Biochemist: The target is indole-3-glycerol-phosphate synthase from Campylobacter.

Its sequence: MLIFGHDLIKTPSFIFTHRNFRSEKGAIFCFEYDEKQIKEAKKQGVKFAIFVKEKDEIFLSNALGAEYLIFKDENLAKFGARAAEFYLFDSKILALVKELCHLEKYYEMGVDGVILESFIHLKS

The starting nanobody, numbered sequentially: QLQLVESGGGLVQAGGSMRLSCAASGSISTDMMGWHRQAPGKQRELVAAILNGDTAYDDSVKGRFTISRDNTKNTVYLQMNSLKVEDTAVYYCARWDIFTGRPDYWGQGTQVTVSS

The structures are computed models, so every effect on binding is a prediction, not a measurement.

What does T to S at binder position 55 do?

Structural biologist: Predicted binding stays about the same. In CDR2, T55 only grazes target L122 and S124, and serine still grazes L122, so there seems little to lose. The starting design remains the current lead.

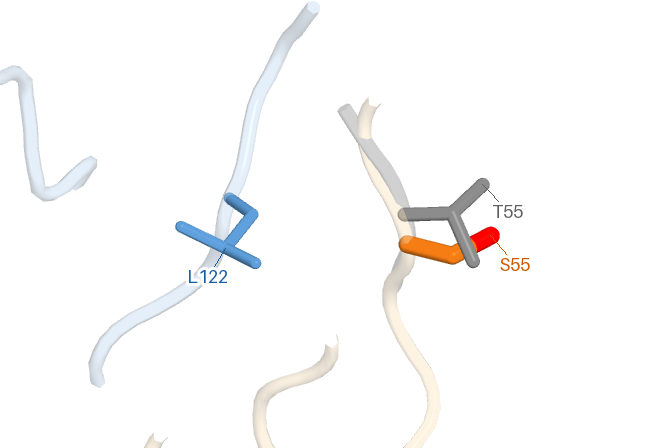
T to S at position 55 beside target L122, with the old side chain gray, the new one orange and the target blue. Throughout, dashed lines are the polar contacts of just the one model drawn; the description keeps to bonds found in a majority of the models.

Biochemist: What about D to F at position 54 with I to M at position 98?

Structural biologist: That variant is predicted to bind far more weakly. In the lead, D54 of CDR2 hydrogen-bonds to target H121 and the backbone of L122, while I98 of CDR3 rests against target F16. Phenylalanine's side chain cannot make those hydrogen bonds, which may contribute, but the variant cannot be placed reliably on the target, and neither mutation can be singled out.

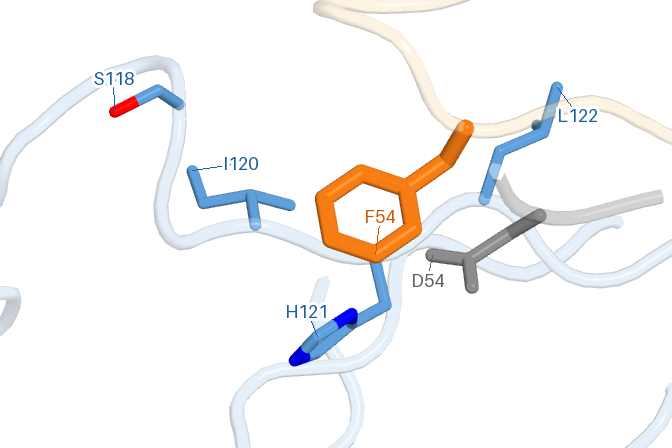
D to F at position 54, with target S118, I120, H121 and L122.

Biochemist: And F to T at position 99 with R to T at position 102?

Structural biologist: The pair is predicted to bind more weakly. The binder's F99 ring lies against target F51, V52, K53, F71 and K72, whereas threonine reaches K72 and L96. Further along CDR3, the salt bridge from R102 to target E32 dwindles to a light touch. Either loss could matter.

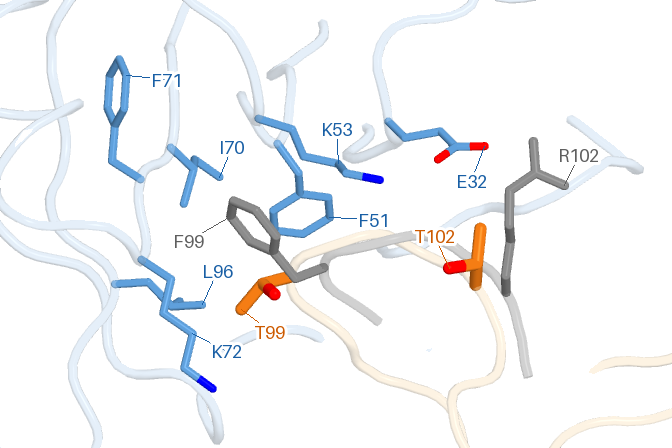
F to T at position 99 and R to T at position 102, with target residues including E32, F51, F71 and K72.

Biochemist: How does A to P at position 49 fare?

Structural biologist: Modelled binding is essentially unchanged. Proline at this CDR2 position settles against target L122, which alanine only brushes, and binder N52 gains a hydrogen bond to the backbone of target I120. The added contacts bring no evident benefit, so the lead keeps alanine.

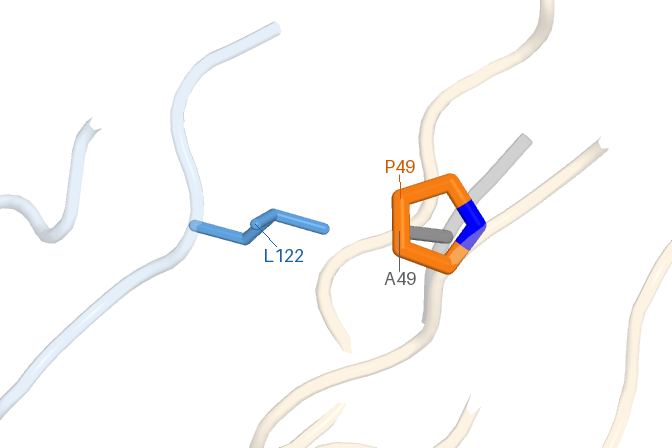
A to P at position 49, beside target L122.

Biochemist: What happens with T to L at position 100?

Structural biologist: This variant is predicted to bind more tightly and becomes the current lead. Threonine in this part of CDR3 hardly reaches target E32 and K53. Leucine lies against K53 and hydrogen-bonds to it through its own backbone. Lysine has a long hydrocarbon stem, which plausibly suits a nonpolar neighbour. The gain comes despite some lost packing elsewhere, on target V52, H121 and S124.

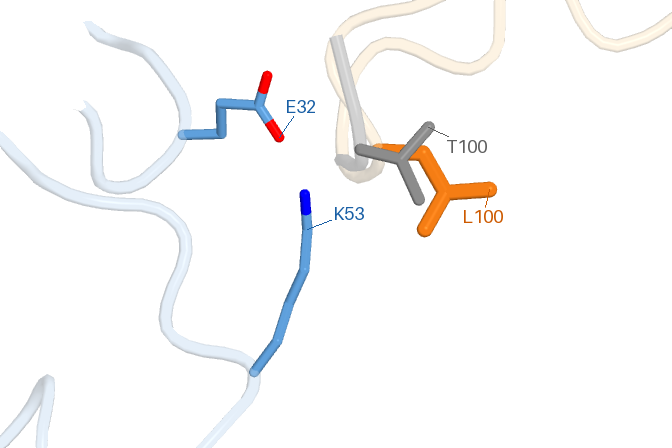
T to L at position 100, with target E32 and K53.

Biochemist: On that lead, what about R to E at position 102 and P to A at position 103?

Structural biologist: Together they give weaker predicted binding. In this lead, R102 sits near the like charge of target K53, so glutamate might seem attractive, but it finds no stable partner. Neither residue at position 103 makes lasting contact. Binder W96 and I98 lose their packing on target F16 and F51, respectively, suggesting an indirect effect through the shape of CDR3.

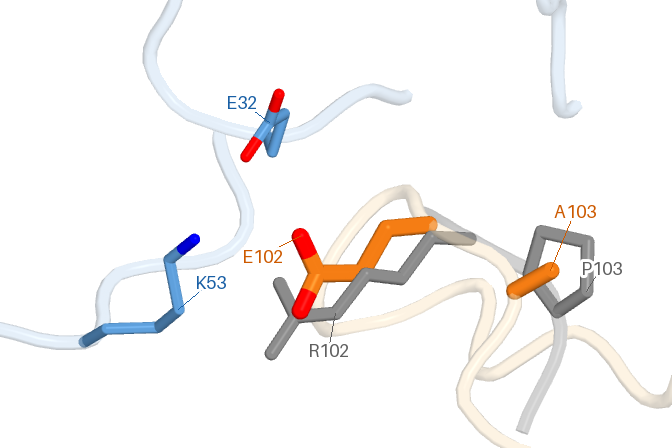
R to E at position 102 and P to A at position 103, with target E32 and K53.

Biochemist: And W to I at position 96?

Structural biologist: With isoleucine, the nanobody is predicted to bind more weakly. This CDR3 tryptophan spans target F16 and H18, while isoleucine makes no consistent contact. The site probably needs the reach and flat face of the large ring.

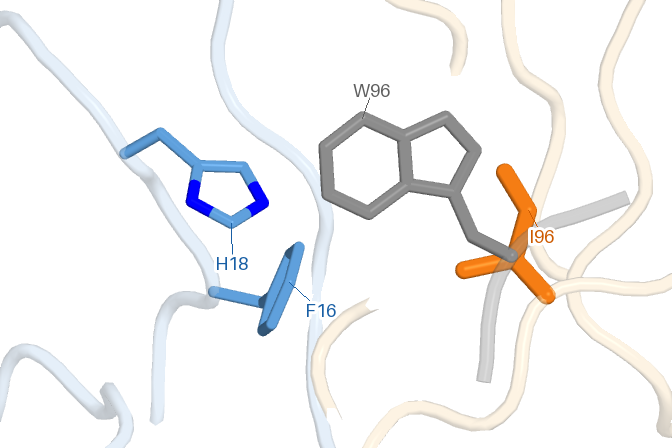
W to I at position 96, with target F16 and H18.

Biochemist: What comes of L to S at position 51 with F to W at position 99?

Structural biologist: The prediction is much weaker binding. L51 in CDR2 nestles against target H121 and L122, whereas the small, polar serine only skims I120 and L122. Tryptophan at 99 keeps target F51, K53 and K72 but trades F71 for L96. This pair alone cannot tell us how the cost divides.

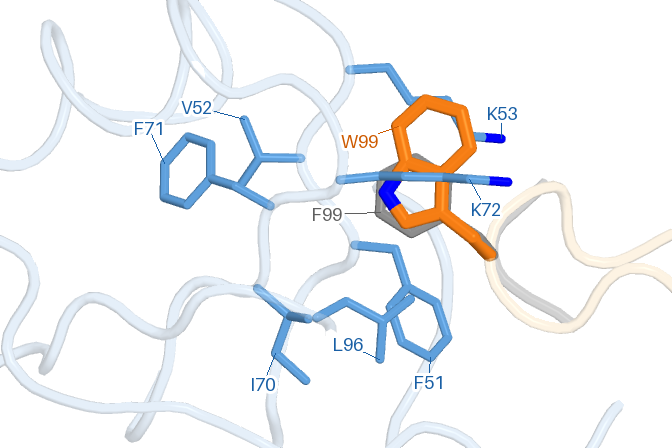
F to W at position 99, with target residues including F51, K53, F71 and L96.

Biochemist: What about F to W at position 99 by itself?

Structural biologist: It is predicted to bind more weakly than the lead, though the drop is smaller. Tryptophan adds contacts with target V52 and L96 and a backbone hydrogen bond to K53, yet again loses F71. Phenylalanine may simply fit this patch better. The comparison also implies that serine at 51 adds to the previous variant's loss.

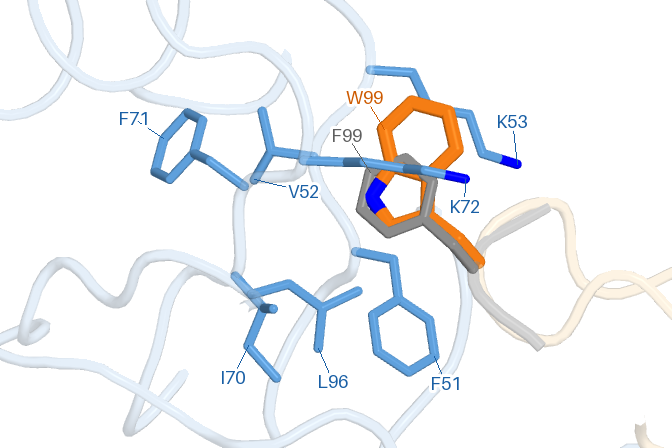
F to W at position 99, with target residues including V52, K53, F71 and L96.

Biochemist: How about N to R at position 52 with A to S at position 56?

Structural biologist: Predicted binding tightens, and both CDR2 mutations join L100 in the current lead. Asparagine just brushes target S118. Arginine lies against it and hydrogen-bonds to the backbones of S118 and I120, a job suited to a long side chain rich in donors. Position 56 touches target L122 and K123 lightly either way. The contacts point toward arginine, although no variant isolates it.

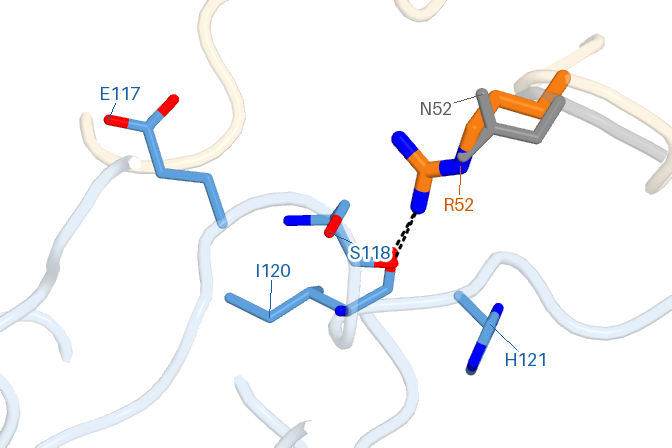
N to R at position 52, with target E117, S118, I120 and H121.

Biochemist: From there, what do R to W at position 52 and F to L at position 99 do?

Structural biologist: The result is predicted to bind far more weakly. It gives up both the arginine that bonds to the target backbone and the ring that meets target F51 and F71. Disturbing both loops may be too much, but the model offers no trustworthy arrangement from which to read new contacts.

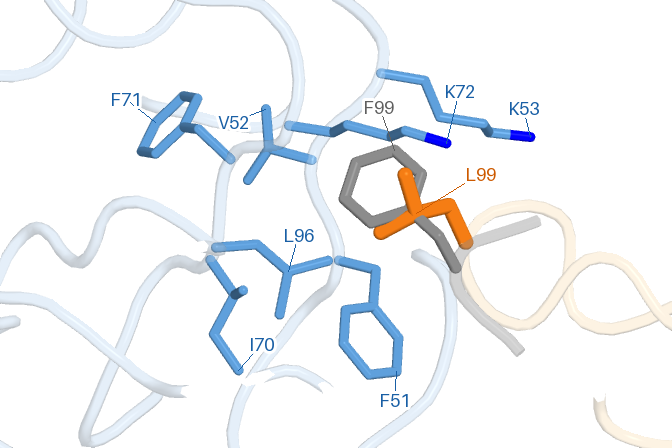
F to L at position 99, with target residues including F51, K53, F71 and K72.

Biochemist: And D to Y at position 54 with F to Q at position 99?

Structural biologist: Predicted binding falls sharply here too. Bulky tyrosine replaces the aspartate bonded to the backbone of target L122, and polar glutamine replaces the ring beside target F51 and F71. Both are plausible mismatches, though the variant's placement is too uncertain to confirm either.

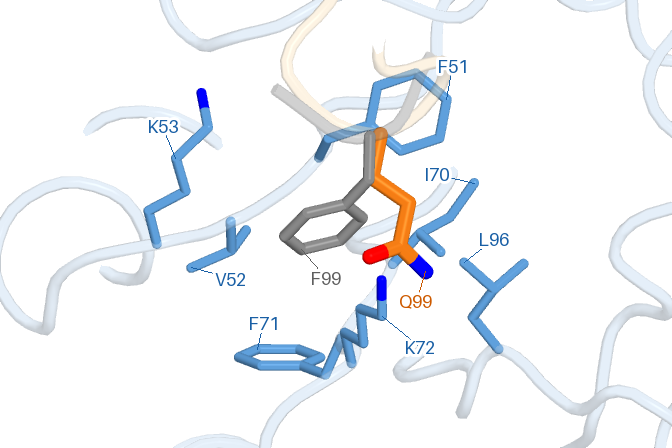
F to Q at position 99, overlaid on the earlier design's pose, with target residues including F51, K53, F71 and K72.

Biochemist: What about R to Q at position 52 with R to S at position 102?

Structural biologist: This combination is predicted to bind more weakly. Glutamine keeps the hydrogen bond to the backbone of target S118 but loses the one to I120. In this lead, R102 forms a salt bridge with target E32 while sitting near K53, and serine engages neither. Either missing interaction could explain the drop.

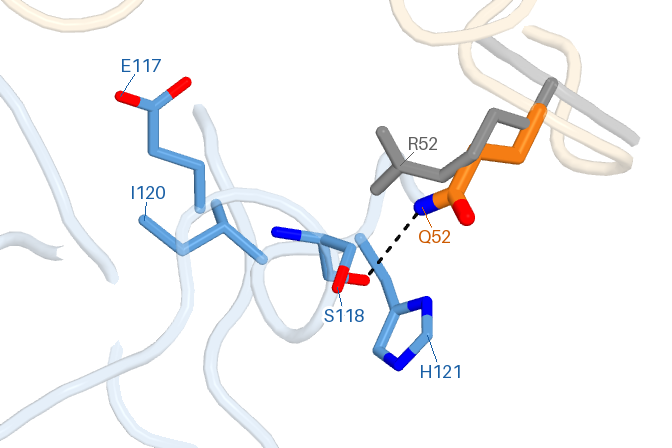
R to Q at position 52, with target E117, S118, I120 and H121.

Biochemist: How do G to S at position 101 and P to A at position 103 fare?

Structural biologist: The variant is predicted to bind more tightly, so both CDR3 mutations enter the current lead. Glycine scarcely meets target F16 and E32, while serine fits against both and hydrogen-bonds to the E32 backbone. Binder F99 also gains contact with target L96. Serine offers the visible explanation, since position 103 still has no stable contact, but removing proline could also alter the loop.

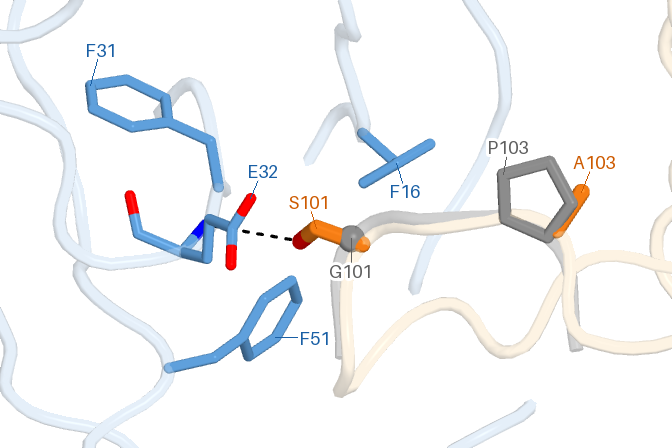
G to S at position 101 and P to A at position 103, with target F16, F31, E32 and F51.

Biochemist: What does S to K at position 101 do?

Structural biologist: With lysine, the design is predicted to bind much more weakly. It touches target F16, H18 and E32, but loses serine's hydrogen bond and forms no salt bridge with E32. Binder W96 loses target F16, I98 loses target F51, and L100 loses its hydrogen bond to target K53. The longer side chain probably displaces the loop, and a new salt bridge from binder D97 to target K72 does not compensate.

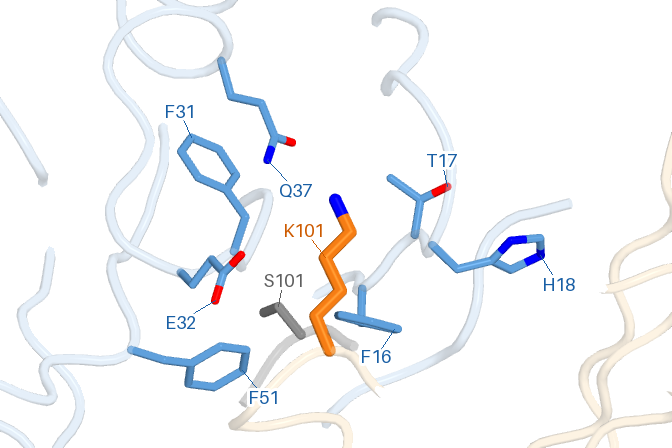
S to K at position 101, with target residues including F16, H18, E32 and F51.

Biochemist: And L to I at position 51 with D to L at position 58?

Structural biologist: Weaker binding is predicted for this CDR2 pair. Isoleucine, branched closer to the backbone, keeps target L122 but loses H121. Leucine at 58 gives up aspartate's salt bridge with target R19 and makes no lasting contact in its place. Both changes could contribute.

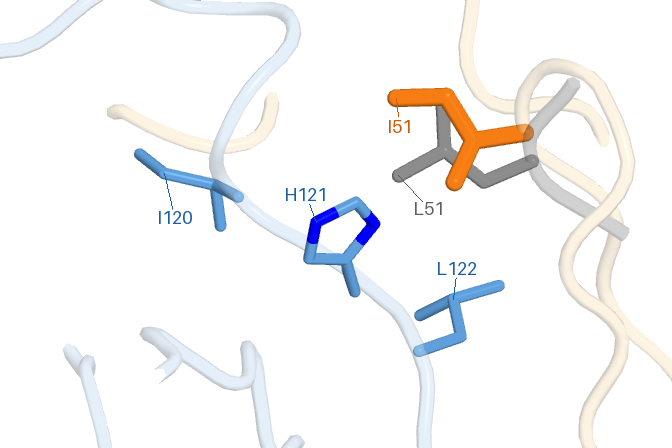
L to I at position 51, with target I120, H121 and L122.

Biochemist: What about T to Q at position 55 with D to F at position 58?

Structural biologist: It is predicted to bind about as tightly as the lead, which stays in place. Position 55 exchanges a backbone-to-backbone hydrogen bond with target S124 for a glancing contact with K123. Phenylalanine at 58 loses the R19 salt bridge and finds no steady partner. That bridge therefore looks dispensable, which casts suspicion on isoleucine at 51 in the previous variant without proving the case.

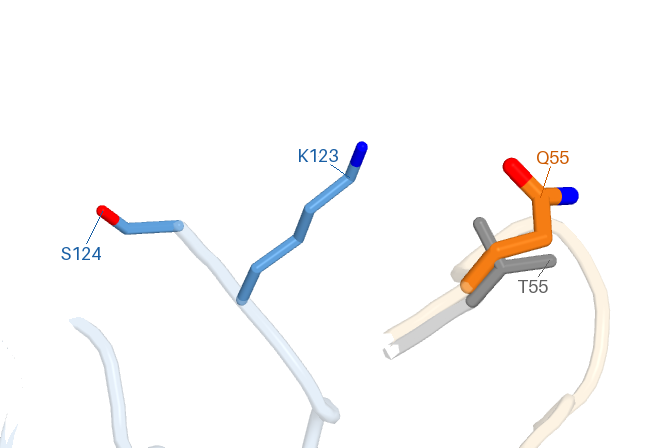
T to Q at position 55, with target K123 and S124.

Biochemist: Which design comes out best overall?

Structural biologist: The current lead, carrying R52, S56, L100, S101 and A103, is predicted to bind far more tightly than the start, and its interface is modelled with confidence.

Its sequence: QLQLVESGGGLVQAGGSMRLSCAASGSISTDMMGWHRQAPGKQRELVAAILRGDTSYDDSVKGRFTISRDNTKNTVYLQMNSLKVEDTAVYYCARWDIFLSRADYWGQGTQVTVSS

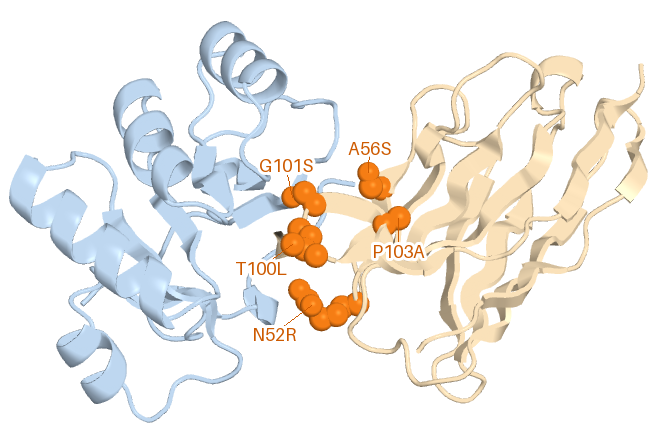
The whole final complex, with the target pale blue, the binder pale orange and side chains that differ from the start as orange spheres.

Biochemist: So what does this target want from a binder?

Structural biologist: In CDR3, the predictions favor well-fitted aromatic rings: tryptophan at 96 against target F16 and H18, and phenylalanine at 99 against the patch around target F51 and F71. Beside them, they favor nonpolar leucine at 100 along target K53 and a small hydrogen-bonding serine at 101 by the target E32 backbone.

In CDR2, they favor leucine at 51 against target H121 and L122, with arginine at 52 and aspartate at 54 bonding to the target backbone at S118, I120 and L122. These preferences rest on paired mutations, so they are less certain.

The predictions argue against shrinking 96, replacing F99 even with a larger ring, putting lysine at 101 or serine at 51, and probably against aromatics at 52 or 54. Every variant that replaces R102 also has weaker predicted binding, though each carries a second mutation. Overall, they favor snug packing and hydrogen bonds to the target backbone, while extra contacts or an added salt bridge are no guarantee of improvement.